Side-chain replacements in an antibody Fv against a bacterial Gfo/Idh/MocA family oxidoreductase

The target oxidoreductase sequence, possibly one domain of the enzyme: MKNVINWGIIGCGEVCEVKSGPAFQLAEGSQLHAVMRRNSEKAKDFAKRHQVSTYYSDAEKLITDPEIDAVYIATPPSTHAYYAIEAIKAGKPVYVEKPMAMNYEECQTMISASEKYEIPIFVAYYRRFFPYF

The starting Fv: VH: DVQLQESGPSLVKPSQTLSLTCSVTGDLDLVKNLSWIRKFPGNRLEYMGYVNLKGGALYNPSLKSRISITRDTSKNQYYLDLNSVTTEDTATYYCANRSGRYWGQGTLVTVSA VL: DIVLTQSPATLSVTPGNSVSLSCRASQSVNGMLHWYQQKSHESPRLLIKFASKLQSGIPSRFSGSGSGTDFTLSINSVETEDFGMYFCQQSLIQLRTFGGGTKLEIK

Predicted starting complex, target first:
């Protein structure tokens, strides 16, 4: 039986719709388990069209879903540090779309959380990160 | 620093439920999720599962119908229940944080008639 | 399950010599592979995280390498305190798994 990495996406917008969302579904060893978007109707619509079994309008529910192995953050950069740190505290590797954060201080805070909780954080290049670490 | 300590019976009869407690002291921020692991005679380690701060849990499929991992945040305690035990469940039981840096001392549980 | 196969099962060594322990994963674990030491009557002790990151308080004679599916724990100039069990463990998925272990013993 093949083990598959269950991904959750926070902020499933245009990039997620066209590039990163479909890429998760096609990558060997990965599947898109859940999506989150603050607008629940848009989250539901994305999940229906891409055959994603679970959708959330609350990021905390996605982050604490025990079935999710890794979290991909595709929200506006102003929210990257917050979501990344919360996912790190929940014990989940975090992949963050560029730019990593709004400024150097936010990046340092995210790196410090990554070190403290011993959870890796990556800046995502959508095709490169799925098979690589 | 954080410290973890397992407690519970050292002897359980077949068909009974094995119930253990993990008590956490110190920097609780370092133990957001708690895992249970056991070591069999013969030195094989088995990851049993974990519970997160919201009470969501994930279990090893080999145990899923018999295992429950829960928590009580007011007491900083985590619990393992393993139903319908057999002699095959004789092992040393550990609790540990998710990073694997902090482990309890372990408690040997023998399942014997 | 992600199966971790450790070899050899037992490794006999004279103190002062160097050894390498192998851990092979059934699929790529993206460097999310960790090494533990467990001596008799002790809890597992974390040595290496993420394939190669030596942990604080662990002697520098320990090192880790590898990527993808093949990982190695190396001990340069083995000391008598190093004898015991060594386990690898993956954290790629939330249901972690351990390797079967390598027993390091005096020759």
């Amino acid at each position: 039986m093949k083990n598959v990495i269950n991904w959750g996406i926070i902020g499933c917008g245009e990039v997620c719709e066209v590039k990163s969302g479909p890429a998760f579904q096609l990558a060997e060893g990965s599947q898109l388990h859940a999506v989150m978007r603050r607008n629940s109707e848009k989250a539901k619509d994305f999940a229906k069209r891409h055959q994603v079994s679970t959708y959330y309008s609350d990021a905390e529910k996605l982050i604490t879903d025990p079935e999710i192995d890794a979290v991909y953050i595709a929200t506006p950069p102003s929210t990257h540090a917050y979501y990344a740190i919360e996912a790190i505290k929940a014990g989940k590797p975090v992949y963050v779309e560029k730019p990593m954060a709004m400024n150097y201080e936010e990046c340092q805070t995210m790196i410090s959380a990554s070190e403290k909780y011993e959870i890796p954080i990556f800046v995502a290049y959508y095709r490169r990160f799925f098979p690589y670490f | 620093d954080v410290q973890l300590q397992e407690s519970g019976p050292s002897l359980v009869k077949p068909s009974q439920t094995l119930s253990l407690t993990c008590s956490v002291t110190g920097d609780l921020d370092l133990v957001k999720n708690l895992s249970w692991i056991r070591k069999f005679p013969g030195n094989r380690l088995e990851y049993m599962g974990y519970v997160n701060l919201k009470g969501g849990a994930l279990y090893n499929p080999s145990l899923k119908s018999r295992i429950s991992i829960t928590r009580d945040t007011s007491k900083n305690q985590y619990y393992l229940d393993l139903n319908s035990v057999t002699t095959e469940d004789t092992a040393t039981y550990y609790c540990a944080n998710r990073s694997g840096r902090y482990w309890g001392q372990g408690t040997l549980v023998t399942v014997s008639a | 399950d992600i199966v971790l196969t450790q070899s050899p099962a037992t490794l006999s060594v004279t103190p002062g010599n160097s050894v390498s322990l192998s851990c092979r994963a059934s699929q790529s674990v993206n460097g999310m592979l960790h090494w533990y030491q467990q001596k008799s009557h002790e809890s597992p002790r974390l040595l290496i995280k993420f394939a190669s990151k030596l942990q604080s308080g662990i002697p520098s004679r320990f090192s880790g390498s590898g990527s993808g599916t093949d990982f190695t724990l190396s001990i340069n100039s083995v000391e008598t305190e190093d004898f015991g069990m060594y386990f690898c463990q993956q954290s790629l998925i939330q249901l972690r798994t351990f390797g079967g272990g390598t027993k390091l013993e005096i020759k």

The site is a patchwork of loops and neighbouring helices and strands. It takes in the target's N-terminal residues, the stretches from Glu60 to Asp69, Glu86 to Pro93 and Lys116 to Pro120, and the C-terminal Phe133. Numbering is sequential along each chain and follows no antibody scheme.

The structures and binding effects are all computed, so they are presumably sensible guesses, but none is a measurement. Each round makes one replacement in the parent, the best design so far.

Round 1 is heavy-chain Arg101→Gln in CDR-H3, where the arginine lies against target Glu118 and forms a salt bridge with it. The predicted effect is much weaker binding. The variant cannot be placed reliably on the target. Glutamine can hydrogen-bond but has no charge, so the lost ion pair is the likely cause.

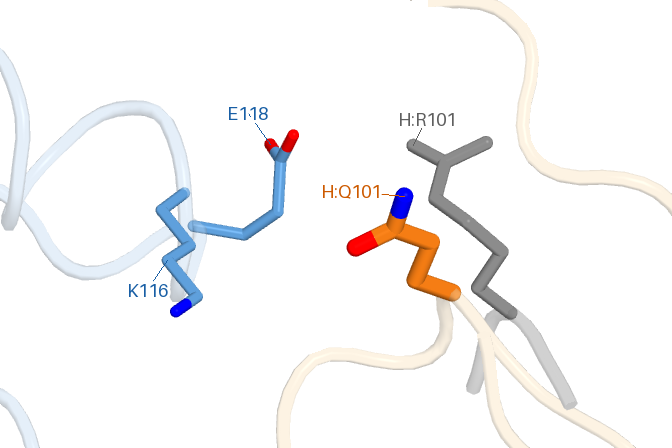
Heavy-chain Arg101→Gln, with the old side chain in gray, the new one in orange, and target Lys116 and Glu118 in blue. These views use one predicted model apiece and draw its polar contacts as dashes; the text follows the consensus of the predictions, so the two can differ.

Round 2 tries heavy-chain Ser99→Arg in the same loop. The serine touches target Glu118 and hydrogen-bonds to it. The variant is predicted to fall far short of the parent, and its binding mode is uncertain. Another positive charge near a glutamate looks attractive, but arginine probably cannot reproduce the close hydrogen bond of a small hydroxyl.

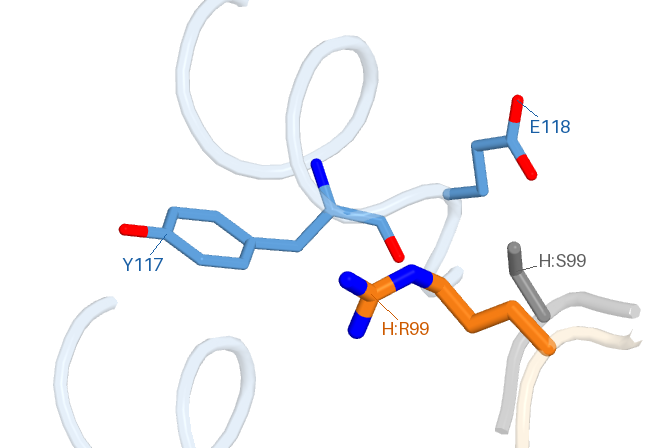
Heavy-chain Ser99→Arg beside target Tyr117 and Glu118.

Round 3 makes light-chain Leu92→Ile in CDR-L3, where the leucine rests on target Ile5. Here the replacement keeps predicted binding about steady, and the parent stays. Isoleucine meets the same residue, suggesting that this hydrophobic contact tolerates a change in branching.

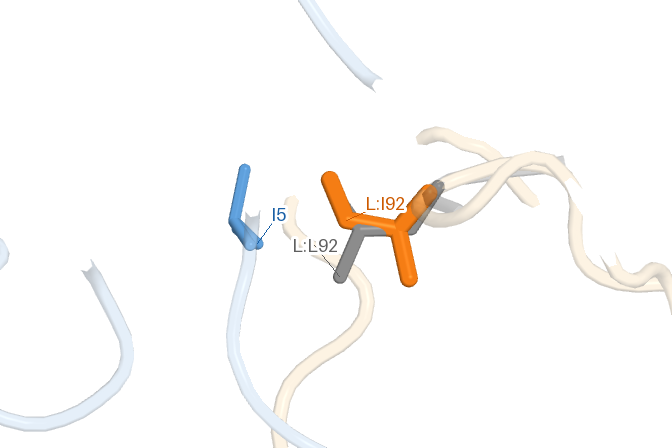
Light-chain Leu92→Ile beside target Ile5.

Round 4 is light-chain Gln27→Glu in CDR-L1, where the glutamine lies against target Asn3. The expected effect is that binding gets much weaker. No dependable arrangement of the complex emerges. Since the shape hardly changes, I suspect the new negative charge or the loss of the amide's hydrogen-bond donor.

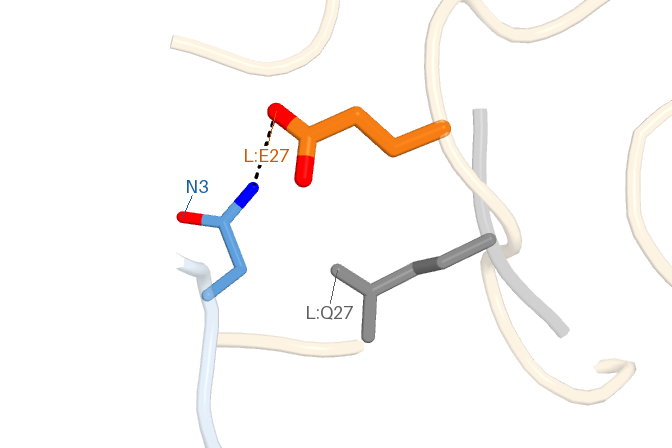
Light-chain Gln27→Glu beside target Asn3.

Round 5 tests heavy-chain Asp29→Asn in CDR-H1. The aspartate forms a salt bridge with target Lys116, and both touches and hydrogen-bonds to target Tyr117. In the prediction, this Fv does far worse than the parent and has no well-defined position on the target. Asparagine is nearly the same size, which points to the carboxylate as the important feature.

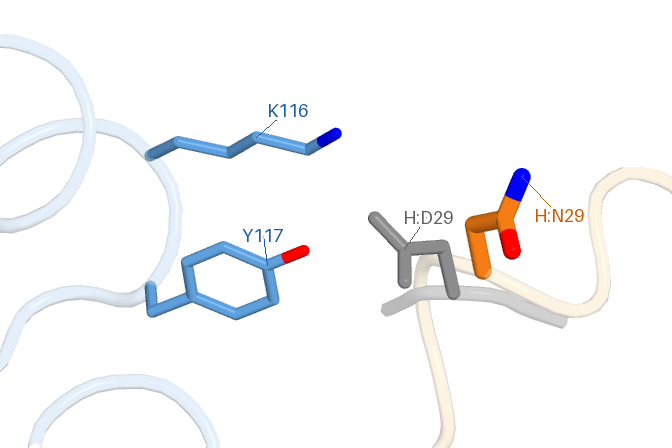
Heavy-chain Asp29→Asn, overlaid on the parent's pose, with target Lys116 and Tyr117.

Round 6 makes heavy-chain Asp29→Tyr, again changing the partner of target Lys116 and Tyr117. Here the replacement sharply lowers computed binding, leaving no trustworthy contacts to inspect. A small amide and a large aromatic ring both remove the charge, so a need for the salt bridge would explain both results.

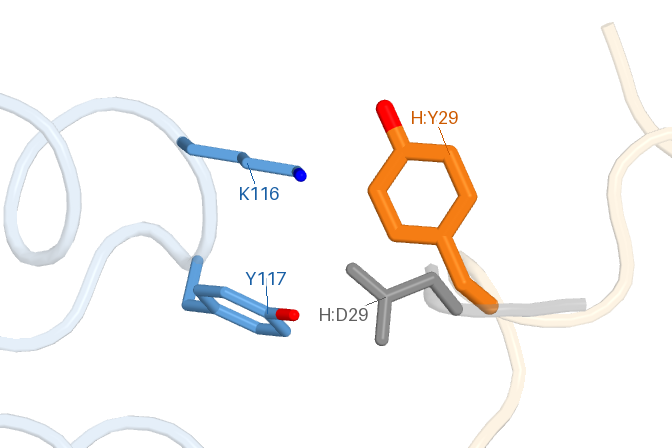
Heavy-chain Asp29→Tyr beside target Lys116 and Tyr117.

Round 7 is heavy-chain Ser99→Gly, removing the hydroxyl that bonds to target Glu118. Binding is predicted to get weaker, though less drastically than with arginine. The complex is again uncertain. Both replacements presumably lose the serine's hydrogen bond, and arginine may add crowding.

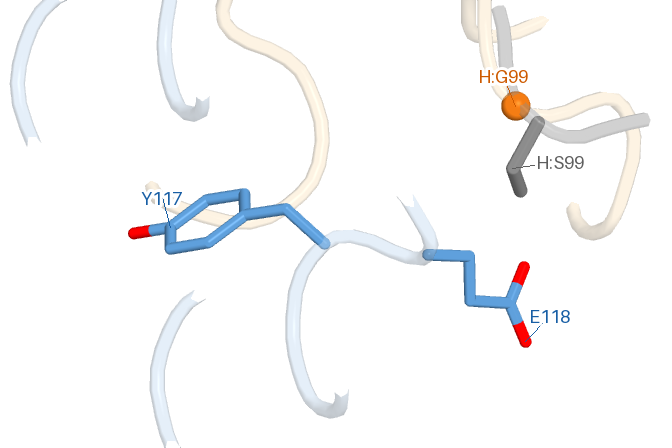
Heavy-chain Ser99→Gly beside target Tyr117 and Glu118.

Round 8 tries heavy-chain Gly56→Tyr in CDR-H2, where the glycine only grazes target Pro66. The variant is predicted to trail the parent by a wide margin, with no convincing placement. There may be no room for a ring, or the loop may need glycine's backbone freedom. The starting Fv is still the parent.

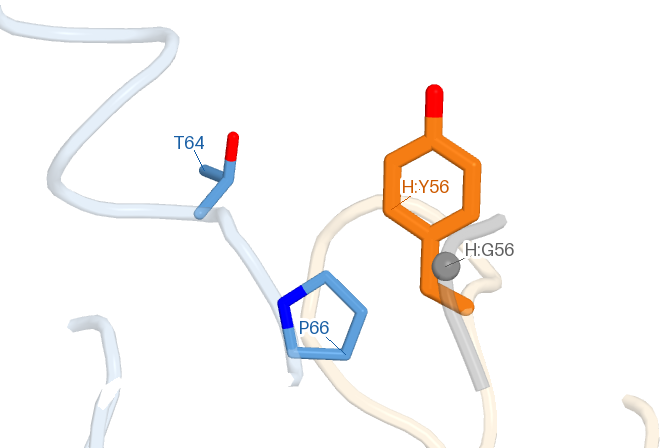
Heavy-chain Gly56→Tyr beside target Thr64 and Pro66.

Round 9 makes light-chain Ile93→Leu in CDR-L3, where the isoleucine sits against target Asp69. Here the replacement raises predicted binding and is carried forward. Leucine keeps that contact and also reaches target Ile5. Light-chain Gln94 gains a hydrogen bond to the backbone of target Gly91, while light-chain Ile2 loses contact with target Asn3. Moving the branch farther from the backbone probably lets the side chain span more of the surface.

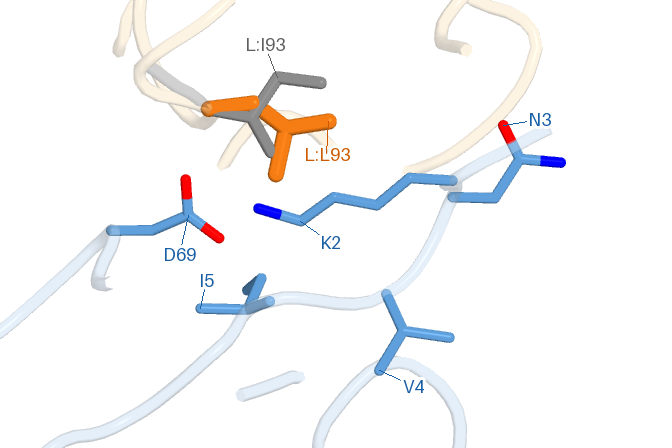
Light-chain Ile93→Leu among target Lys2, Asn3, Val4, Ile5 and Asp69.

Round 10 is light-chain Gln27→His. In the current parent, the glutamine hydrogen-bonds to the backbone of target Asn3. Binding is expected to get neither appreciably stronger nor weaker, so glutamine stays. Histidine touches and hydrogen-bonds to that asparagine, while light-chain Asp1 loses its backbone hydrogen bond to it. Unlike glutamate, histidine can donate a hydrogen bond and is not anionic, which may explain why it is tolerated.

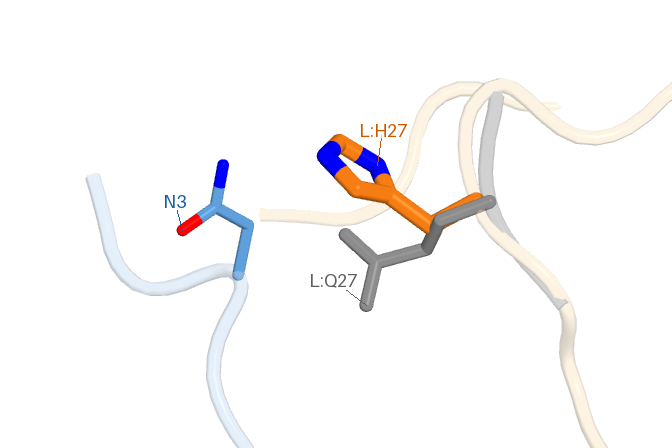
Light-chain Gln27→His beside target Asn3.

Round 11 tests heavy-chain Leu53→Tyr in CDR-H2, where the leucine makes only glancing contact with target Ala90. This Fv outperforms the parent in the prediction and takes its place. Tyrosine lies against both target Thr64 and Ala90, so the larger ring seems to fill space between two helices that leucine leaves open.

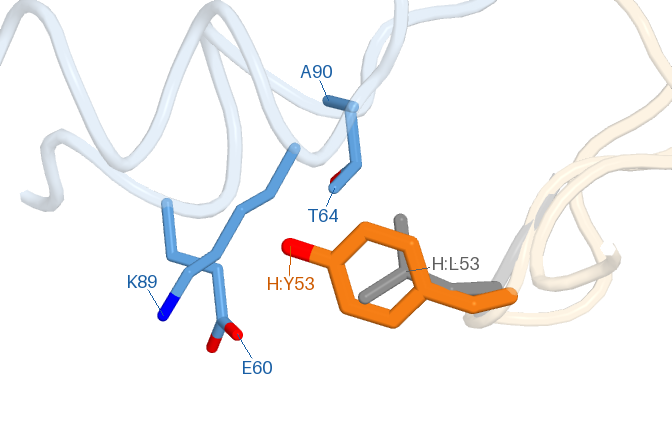
Heavy-chain Leu53→Tyr among target Glu60, Thr64, Lys89 and Ala90.

Round 12 makes light-chain Leu93→Thr. The leucine now contacts target Asn3, Ile5 and Asp69. Here the replacement lowers modelled binding and is dropped. Of those partners, threonine keeps only Asp69. The shorter, more polar side chain apparently gives up more than is recovered by a new hydrogen bond between light-chain Asn30 and target Tyr95.

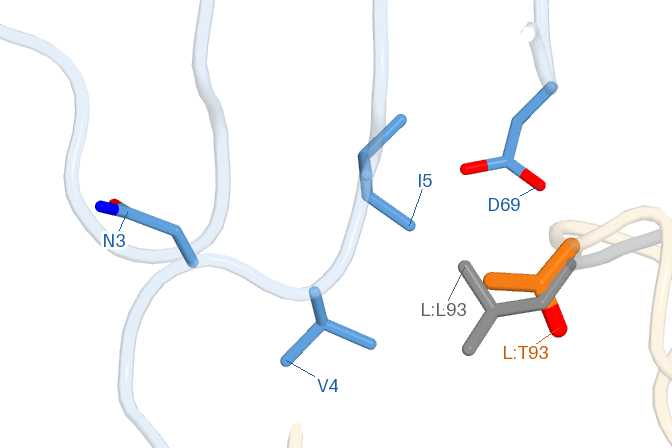
Light-chain Leu93→Thr among target Asn3, Val4, Ile5 and Asp69.

Round 13 is light-chain Leu92→Val, shortening a side chain that rests on target Ile5. The predicted effect is little change in binding, and leucine is retained. Valine still reaches that isoleucine, although light-chain Asp1 loses its backbone hydrogen bond to target Asn3 and light-chain Leu93 loses contact with target Asp69. Any of the three branched aliphatic residues seems adequate here.

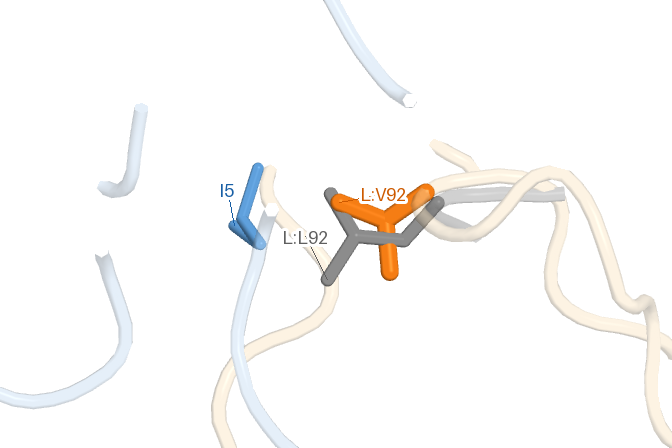
Light-chain Leu92→Val beside target Ile5.

Round 14 tries heavy-chain Leu58→Ile in CDR-H2, where the leucine leans on target Pro66. The variant is predicted to underperform the parent and is set aside. Isoleucine merely brushes target Pro66 and Glu67. Heavy-chain Asn33 gains a hydrogen bond to the backbone of target Ala90, but light-chain Gln94 loses its bond to target Gly91. Branching nearer the backbone probably loosens the fit against the proline ring.

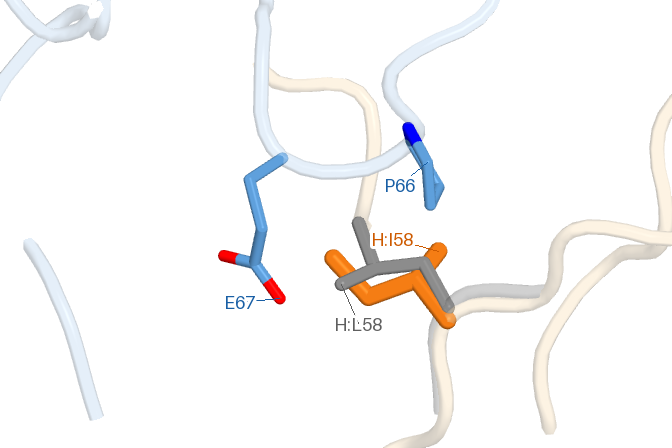
Heavy-chain Leu58→Ile beside target Pro66 and Glu67.

Round 15 makes heavy-chain Arg98→Leu in CDR-H3, where the arginine has no consistent partner on the target. Here the replacement raises predicted binding and is kept. Leucine settles against target Gly91, while heavy-chain Lys32 and Arg101 pick up packing against target Lys89 and Glu118, respectively. Heavy-chain Tyr50 loses contact with target Pro66, and light-chain Gln94 loses a hydrogen bond to the backbone of target Asp69. A compact nonpolar side chain plausibly suits this lysine-flanked glycine better than a long cation does.

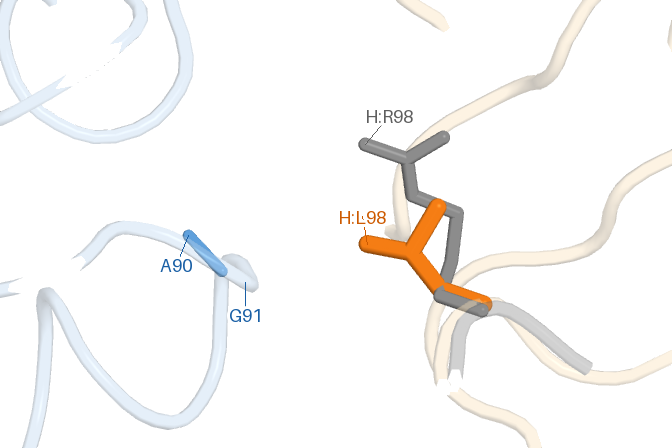
Heavy-chain Arg98→Leu beside target Ala90 and Gly91.

The best design combines light-chain Ile93→Leu with heavy-chain Leu53→Tyr and Arg98→Leu. It is predicted to bind far better than the starting Fv, and its interface is modelled with confidence.

Its sequence: VH: DVQLQESGPSLVKPSQTLSLTCSVTGDLDLVKNLSWIRKFPGNRLEYMGYVNYKGGALYNPSLKSRISITRDTSKNQYYLDLNSVTTEDTATYYCANLSGRYWGQGTLVTVSA VL: DIVLTQSPATLSVTPGNSVSLSCRASQSVNGMLHWYQQKSHESPRLLIKFASKLQSGIPSRFSGSGSGTDFTLSINSVETEDFGMYFCQQSLLQLRTFGGGTKLEIK

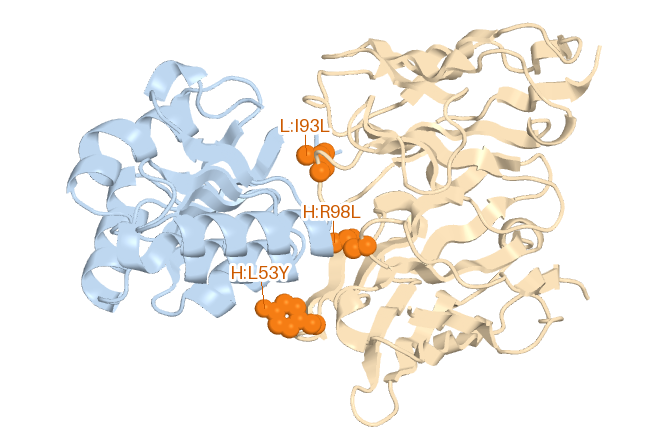
The whole final complex, with the target in pale blue, the Fv in pale orange, and the side chains that differ from the start as orange spheres.

For this target, the predictions favor preserving the polar anchors. On the heavy chain, that means a carboxylate at 29 for target Lys116 and Tyr117, and a small hydroxyl at 99 plus a cation at 101 for target Glu118. At light-chain 27, facing target Asn3, they favor a hydrogen-bond donor such as glutamine or histidine.

Around those anchors, the predicted gains go with fuller packing: an aromatic ring at heavy-chain 53 against target Thr64 and Ala90, leucine at heavy-chain 98 against target Gly91, and leucine at light-chain 93 reaching target Ile5. Light-chain 92 accepts leucine, isoleucine or valine. The predictions argue against neutralizing the charged anchors, exchanging heavy-chain Ser99 for glycine or arginine, putting an acid at light-chain 27 or a bulky ring at heavy-chain 56, and using β-branched residues in place of leucine at heavy-chain 58 or light-chain 93.